# Side-chain swaps in a minibinder against a Paludibacter DUF4974 domain-containing protein

The surface covered by the starting binder combines a tryptophan-bearing loop, a nearby aspartate and a short helical stretch that presents a phenylalanine. It belongs to a DUF4974 domain-containing protein from Paludibacter, and the sequence shown may be one domain of that protein. The 65-residue minibinder meets it with helices 1 and 2. All structures and changes in binding described here come from computation, not experiment.

Target sequence: MNYRKWTLTFFFITTFTVAQSQNIGKTKLEWNYNGTLDNVLKAIGDDYNIHFVYDSLQLQNINVTYYAFEENTLSRLFDEWKNQWNLFSYVEKDRTVLITNKPLTHNERKERITELTKK

Starting binder sequence: SLEELEYALGKWEQAQQALADLQAELRDNPGMSGQDRAAAESKIEKAKAYLEKTEANYERVLREQ

Structure prediction before any mutation:
């Protein structure tokens, strides 16, 4: 059995970090992010196991620069995006965050997530 | 994996660019106040620490390949 290969593969699998917090807003951002908001959301989602749901066309003209030394939480960024670009962030089940360009009711959020994830 | 290595390299490269930009801002504004200069130098020191973190992360990922 070639357990050197298994050791390296198993090491990556066993060190896989499962999402540890149900409070997504308290996630502290430890990396730099720079680019379009669409790309930044993908990178944050990959780094922290967060499923961002949004219409990419609504975000295409927004650029973000974030430095790790700012030591912000994700909720702080959501507030800044609301103030700067009128974007509304809704934390939903299963580590999902819906981002919209207008406020939504609870039922509208569920319908919007279904609509955006169907495509 | 190669994807993990490319991702780690990207973070390190972005950290190098961020530090260079902060250093250029300090160099290009010699008339800034002492208070503004101290703040800029503090950001530069923090950016250097972050650069070391991303370099170490890349080296760790490289060793694990």
């Amino acid at each position: 059995m070639n357990y050197r290969k298994w050791t390296l593969t198993f090491f990556f699998i066993t060190t896989f970090t499962v999402a540890q917090s149900q409070n997504i807003g308290k996630t502290k951002l430890e990396w730099n992010y720079n680019g379009t908001l669409d790309n930044v959301l993908k990178a944050i989602g990959d780094d922290y196991n967060i499923h961002f749901v949004y219409d990419s066309l609504q975000l295409q003209n927004i650029n973000v620069t974030y430095y790790a030394f700012e030591e912000n939480t994700l909720s702080r960024l959501f507030d800044e995006w609301k103030n700067q670009w009128n974007l509304f962030s809704y934390v939903e089940k299963d580590r999902t965050v819906l981002i919209t360009n207008k406020p939504l009711t609870h039922n509208e959020r569920k319908e919007r997530i279904t609509e955006l994830t169907k495509k | 994996s190669l994807e993990e290595l490319e991702y780690a390299l990207g973070k390190w490269e972005q950290a190098q660019q961020a530090l260079a930009d902060l250093q250029a801002e300090l160099r290009d504004n010699p008339g800034m106040s002492g208070q503004d200069r101290a703040a800029a130098e503090s950001k530069i020191e923090k950016a250097k620490a972050y650069l070391e973190k991303t370099e170490a992360n890349y080296e760790r990922v490289l060793r694990e390949q």

Each mutant is built on, and compared with, the running best, which is initially the starting binder.

## Mutant 1: Tyr7Lys

Tyr7, on binder helix 1, lies against target Asp47 and hydrogen-bonds to it. Put simply, Tyr7Lys is predicted to make the binder stick more tightly, and the mutant becomes the running best. Lys7 forms salt bridges with target Asp46 and Asp47. A positive charge probably suits these neighbouring carboxylates better than a neutral phenol does.

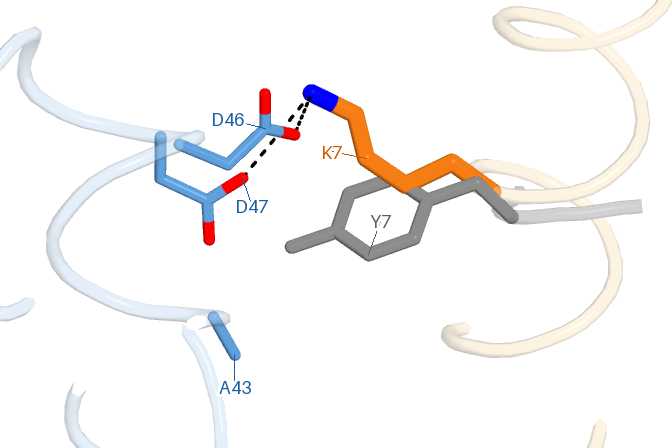
Tyr7Lys beside target Ala43, Asp46 and Asp47, with the old side chain in gray, the new one in orange and target residues in blue. Here and below, any dashes link polar atoms that lie close in one sampled model; the text follows the consensus of the predictions, so the two can differ.

## Mutant 2: Gln14Asn and Leu22Trp

On helix 1, Gln14 only grazes target Asn32, while Leu22 rests on target Phe69. Predicted recognition of the target is far better in this variant, and both swaps are carried forward.

Asn14 sits against target Asn32 and forms hydrogen bonds involving the backbone of each residue. Trp22 spans target Tyr67 and Phe69, plausibly because its broad indole covers more aromatic surface than leucine can. The binder also shifts: Lys7 leaves the aspartates for target Trp31, Lys11 trades target Asp47 for Glu30, and Ala18 meets target Phe69. This comparison cannot divide the gain between the swaps.

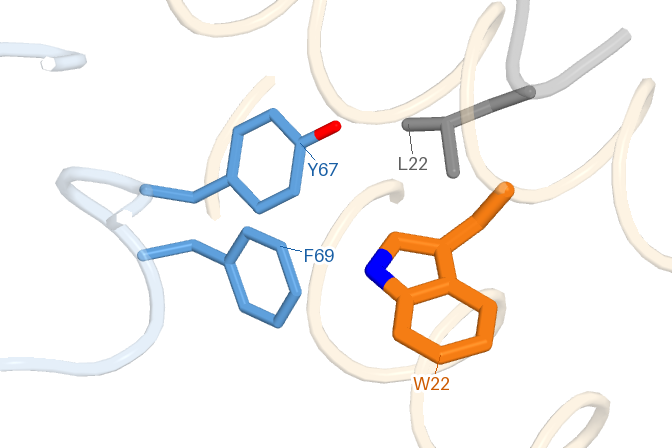
Leu22Trp with target Tyr67 and Phe69.

## Mutant 3: Ala18Trp

Ala18, on helix 1, is tucked against target Tyr67 and Phe69. The Ala18Trp binder is likely looser than the running best, according to the prediction, and is set aside. Trp18 contacts target Asn32, Asn34 and Tyr67, but not Phe69. The binder moves, Asn14 loses its backbone hydrogen bond to target Asn32, and Lys11 returns to target Asp47, as in the starting design. The indole may simply be too large for the space that alanine occupies.

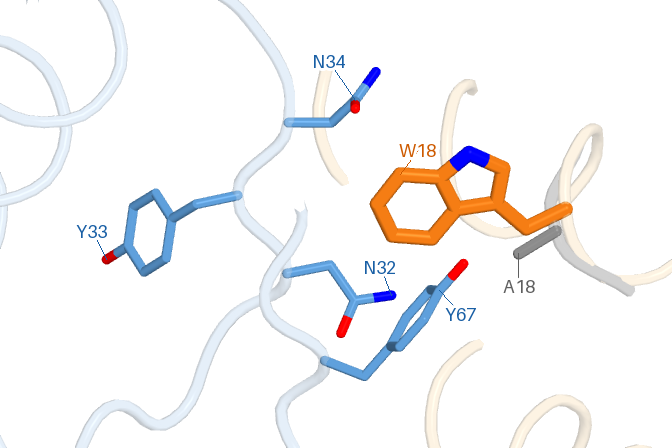
Ala18Trp near target Asn32, Tyr33, Asn34 and Tyr67, with the old binder superposed on the new pose.

## Mutant 4: Asp21Asn and Asn57Glu

Asp21, on helix 1, touches and hydrogen-bonds to target Tyr67, while Asn57, on helix 2, has no stable partner in the current pose. The variant's modelled grip is tighter than before, and it becomes the running best.

Asn21 keeps the same interactions with Tyr67, and Glu57 also finds no lasting contact. The gains appear elsewhere: binder Lys7 pairs with target Glu30, Lys46 pairs with target Glu70, and Tyr50 reaches target Glu71. Removing a negative charge at position 21 could help against an acidic surface, but the local contacts do not explain the result, and neither swap is tested alone.

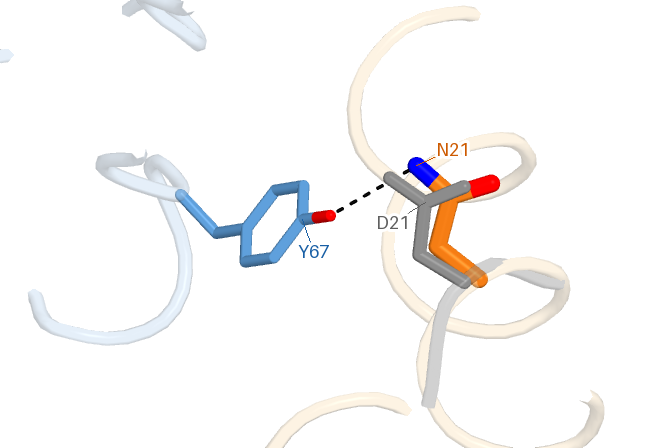
Asp21Asn beside target Tyr67.

## Mutant 5: Lys7Ala and Ala47Ser

Lys7 now pairs with target Glu30 and lies on Trp31, and binder Ala47, on helix 2, touches target Phe69. From what the model says, these swaps likely diminish binding greatly, so neither is kept.

Ala7 hardly reaches Trp31, while Ser47 stays against Phe69. The binder's Lys46 salt bridge to Glu70 and Tyr50 contact with Glu71 disappear, and Asn21 no longer nestles against Tyr67. Reduced cover of Trp31, a polar hydroxyl against the Phe69 ring, or both could be responsible.

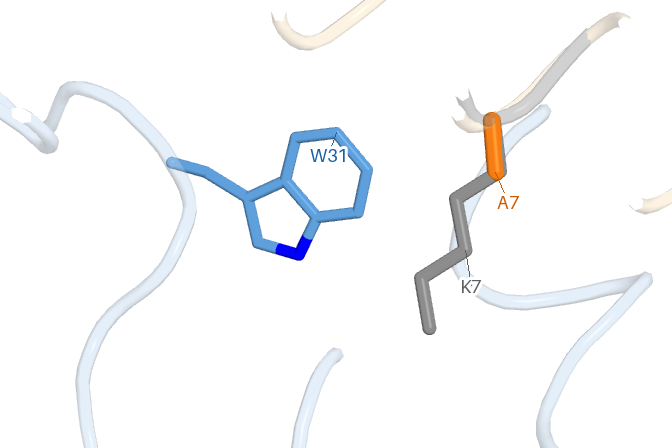
Lys7Ala near target Trp31, with the old binder superposed on the new pose.

## Mutant 6: Gly10Leu

Gly10, on helix 1, just brushes target Trp31. The predicted grip of the Gly10Leu variant loosens, and the running best stands. Leu10 does settle against Trp31, ordinarily a favorable pairing for a nonpolar side chain, so the contacts do not account for the loss.

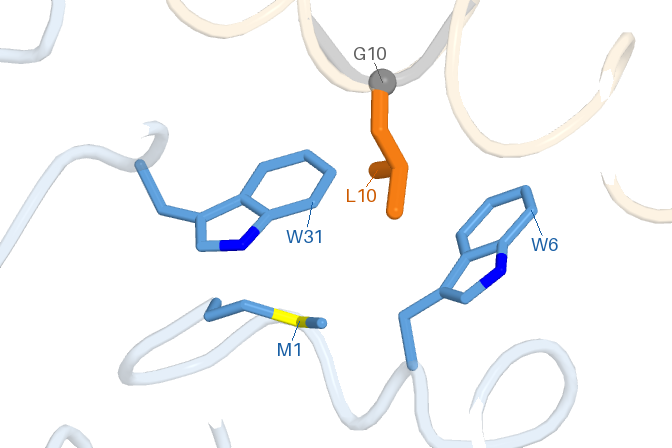
Gly10Leu near target Met1, Trp6 and Trp31, with the old binder superposed on the new pose.

## Mutant 7: Asn14Glu and Lys46Arg

Asn14 hydrogen-bonds to target Asn32, and Lys46, on helix 2, lies along target Phe69 and Glu70, forming a salt bridge with the latter. In short, this pair is expected to make the binder stick far less tightly, and it is dropped.

Glu14 has no steady partner, and Arg46 retains only Phe69. The binder shifts, with Lys7 and Lys11 returning to target Asp46 and Asp47, respectively. Glutamate's side chain cannot donate a hydrogen bond to a backbone carbonyl as asparagine's can, which may matter, although the arginine could also contribute.

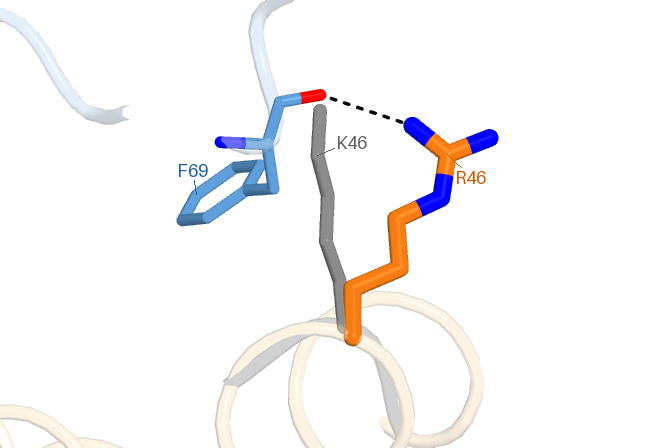
Lys46Arg beside target Phe69, with the old binder superposed on the new pose.

## Mutant 8: Asn14Gln

Here the amide that binder Asn14 presents to target Asn32 is extended by a methylene, restoring the starting residue. Computed recognition of the target is far poorer, and Asn14 stays. Gln14 makes no persistent contact, the pose changes, and Lys7 loses target Glu30 and Trp31. In this background, the shorter side chain appears better placed to hold the loop.

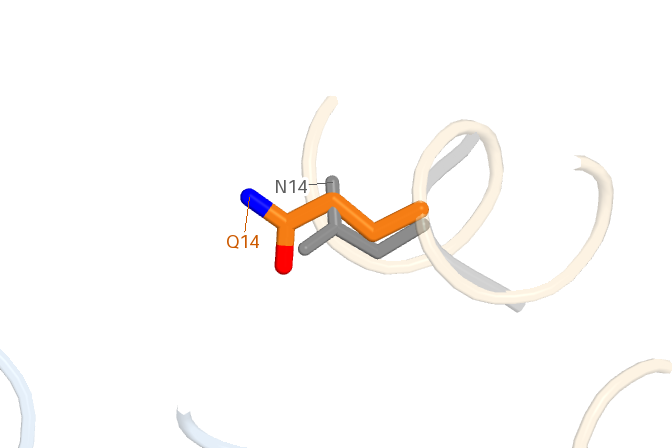
Asn14Gln, with the old binder superposed on the new pose and no target residue near enough to draw.

## Mutant 9: Asn14Gln and Asn21Asp

Both helix 1 asparagines revert to their starting residues: Asn14, which bonds to target Asn32, and Asn21, which bonds to target Tyr67. The prediction puts this binder roughly on par with the running best, which is retained.

Gln14 now makes the backbone hydrogen bonds with Asn32 and also touches Trp31. Asp21 holds Tyr67, although Lys7 loses its salt bridge to Glu30. Glutamine can therefore serve at position 14, and its effect seems to depend on position 21. The contacts do not reveal why.

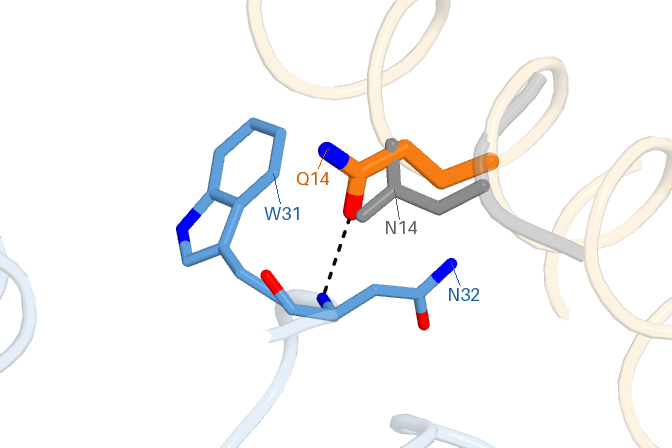
Asn14Gln with target Trp31 and Asn32.

## Mutant 10: Tyr50Leu

Tyr50, on helix 2, rests against target Ala68, Phe69 and Glu71. The variant's predicted grip is far looser than before, and the swap is rejected. No reliable bound arrangement emerges, so Leu50 cannot be assigned contacts. Leucine presumably lacks the reach and flat face with which tyrosine covers this patch.

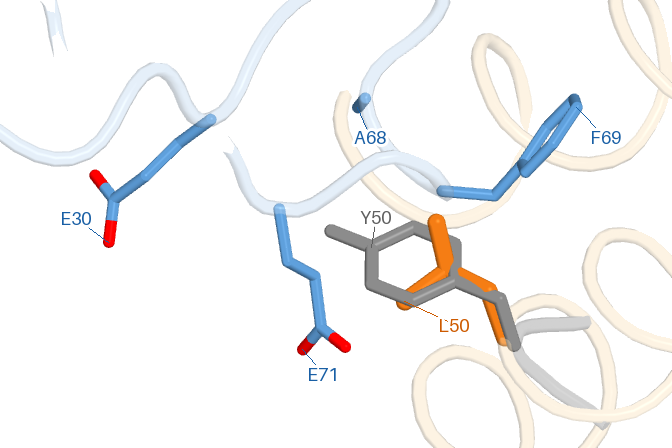
Tyr50Leu superposed on the earlier design's pose, near target Glu30, Ala68, Phe69 and Glu71.

## Mutant 11: Trp22Tyr

Trp22 lies across target Tyr67 and Phe69. The model indicates that Trp22Tyr likely weakens binding sharply, so tryptophan remains. The mutant's position on the target is uncertain. An aromatic ring alone is apparently insufficient, and the larger indole may be needed to cover both target rings.

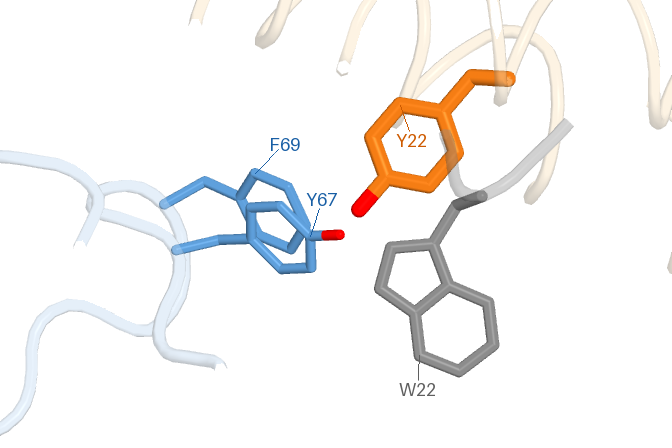
Trp22Tyr with target Tyr67 and Phe69.

## Mutant 12: Lys46Arg and Tyr50Val

On helix 2, Lys46 contacts target Phe69 and Glu70, and Tyr50 covers target Ala68, Phe69 and Glu71. The computed grip of this variant loosens greatly, and both swaps are discarded. Again, no dependable complex is predicted. Losing the tyrosine ring could suffice, as it does with leucine, and β-branched valine is also poorly suited to helices. The share due to Arg46 is unknown.

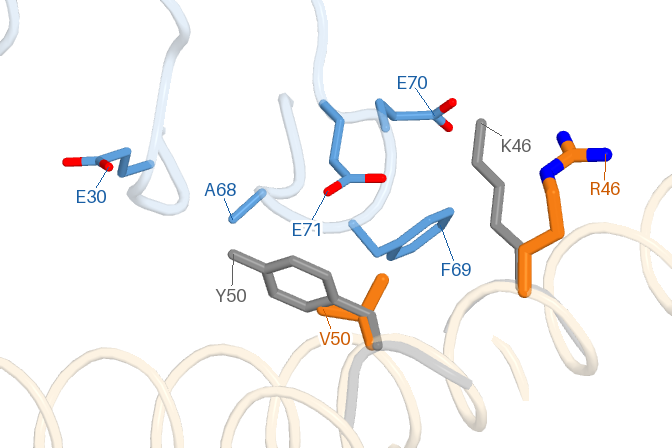
Tyr50Val and Lys46Arg superposed on the earlier design's pose, near target Glu30, Ala68, Phe69, Glu70 and Glu71.

## Mutant 13: Gly10Val and Ala18Met

Gly10 skims target Trp31, and Ala18 sits against target Tyr67 and Phe69. Put simply, these swaps are predicted to make the binder stick less tightly, and they are not kept.

Val10 has no stable contact, and Met18 touches only Tyr67. The binder shifts, restoring the starting contacts of Lys11 with target Asp47 and Tyr50 with target Trp31. Added bulk may prevent helix 1 from seating closely. This fits the single swaps at both positions, but neither change here can be singled out.

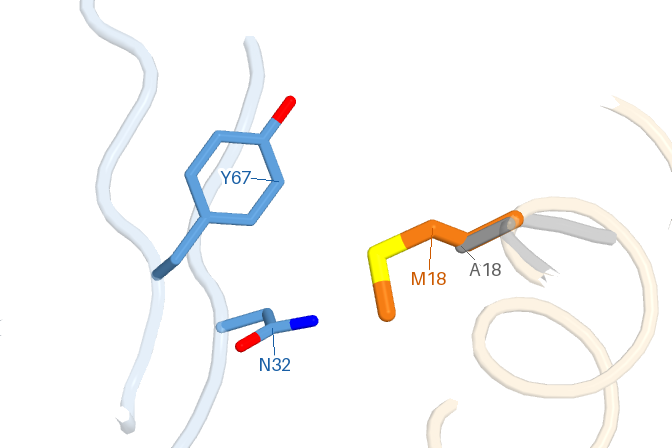
Ala18Met near target Asn32 and Tyr67, with the old binder superposed on the new pose.

## Mutant 14: Asn14Phe and Asn21Gln

Asn14 and Asn21 hydrogen-bond to target Asn32 and Tyr67, respectively. Modelled recognition of the target is much poorer in this variant, which is set aside. It has no well-defined binding pose. Phenylalanine replaces a hydrogen-bonding amide with a bulky ring, a plausible cause, though the longer Gln21 may also fit badly.

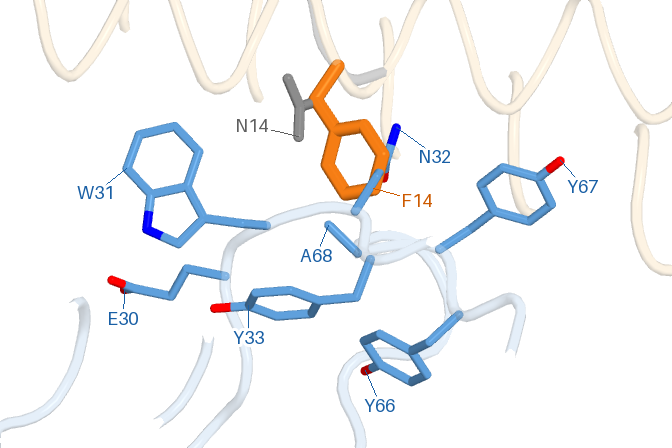
Asn14Phe superposed on the earlier design's pose, among target residues including Trp31, Asn32, Tyr67 and Ala68.

## Mutant 15: Lys7Thr

Lys7 forms a salt bridge with target Glu30 and leans on Trp31. The Lys7Thr binder is predicted to be about level with the running best, which keeps its lysine. Thr7 preserves the Trp31 contact without the salt bridge. In this pose, covering the indole may matter more than carrying a charge.

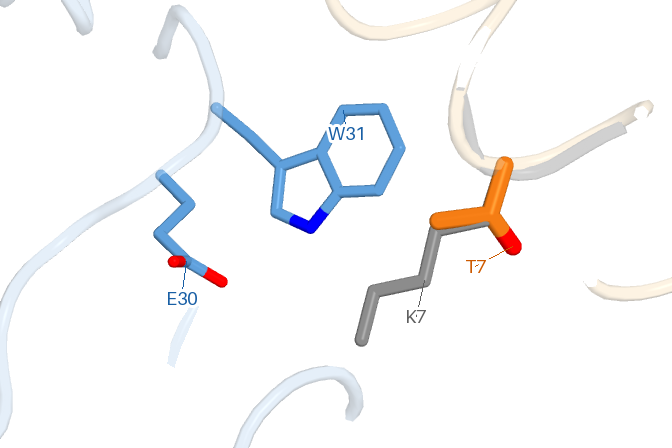
Lys7Thr with target Glu30 and Trp31.

## Mutant 16: Lys7Arg and Lys11Arg

Both helix 1 lysines pair with target Glu30 and touch Trp31. The variant's expected grip is far looser than before, and neither arginine is adopted.

Arg7 only grazes target Asp47, while Arg11 pairs with it and stays on Trp31. The binder shifts, Asn14 loses its hold on target Asn32, and Tyr50 takes its place there. Charge is conserved, so the size or bonding geometry of one or both guanidinium groups probably favors the other pose.

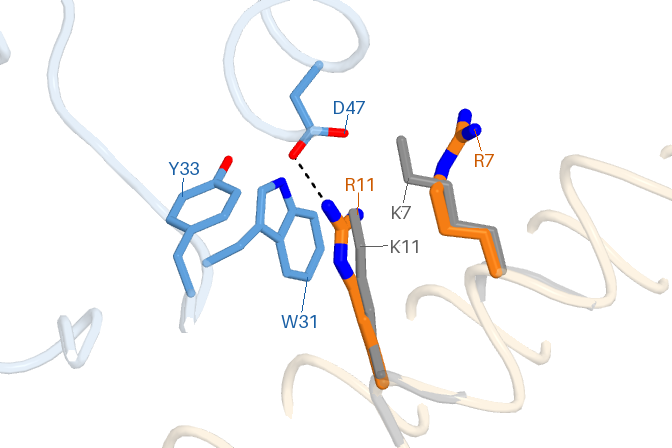
Lys7Arg and Lys11Arg near target Trp31, Tyr33 and Asp47, with the old binder superposed on the new pose.

## The resulting design and the target's preferences

The overall best is mutant 4, which carries Tyr7Lys, Gln14Asn, Asp21Asn, Leu22Trp and Asn57Glu. Its interface is modelled with confidence, and its predicted binding is far better than that of the starting binder.

Final binder sequence: SLEELEKALGKWENAQQALANWQAELRDNPGMSGQDRAAAESKIEKAKAYLEKTEAEYERVLREQ

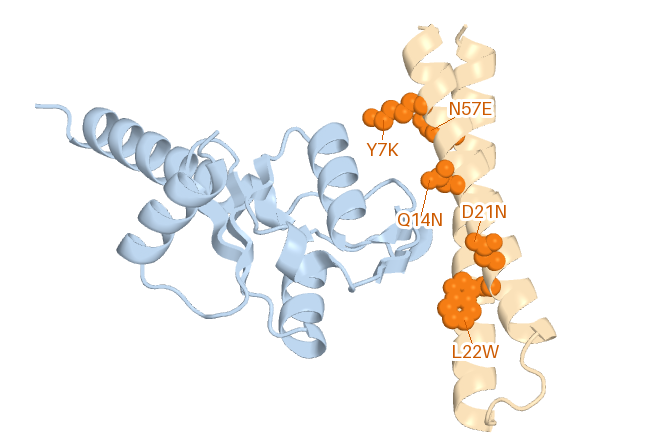
The final complex, with the target in pale blue, the binder in pale orange and side chains that differ from the start as orange spheres.

The predictions favor large aromatic side chains around target Tyr67, Ala68 and Phe69, specifically binder Trp22 and Tyr50, with small Ala18 and Ala47 alongside. They also favor an amide at binder position 14 that bonds to the backbone of target Asn32. Asparagine does this in the final design, whereas glutamine matches it only together with Asp21. Position 21 hydrogen-bonds to target Tyr67 as either asparagine or aspartate.

Lysines meet the surrounding acids: binder Lys7 and Lys11 pair with target Glu30, Lys43 and Lys46 with Glu70, and Lys53 with Glu71. Not every salt bridge appears essential, since threonine serves about as well at position 7 while still touching target Trp31.

The predictions argue against adding bulk at binder positions 10 and 18, or shrinking Trp22 or Tyr50. Arginine at 7, 11 or 46, alanine at 7, glutamate or phenylalanine at 14, glutamine at 21 and serine at 47 also warrant caution, although each appears only in a paired swap. Several mutants predicted to be weaker slip from target Glu30 back toward Asp47, so a new contact is best judged by whether the rest of the interface stays in place.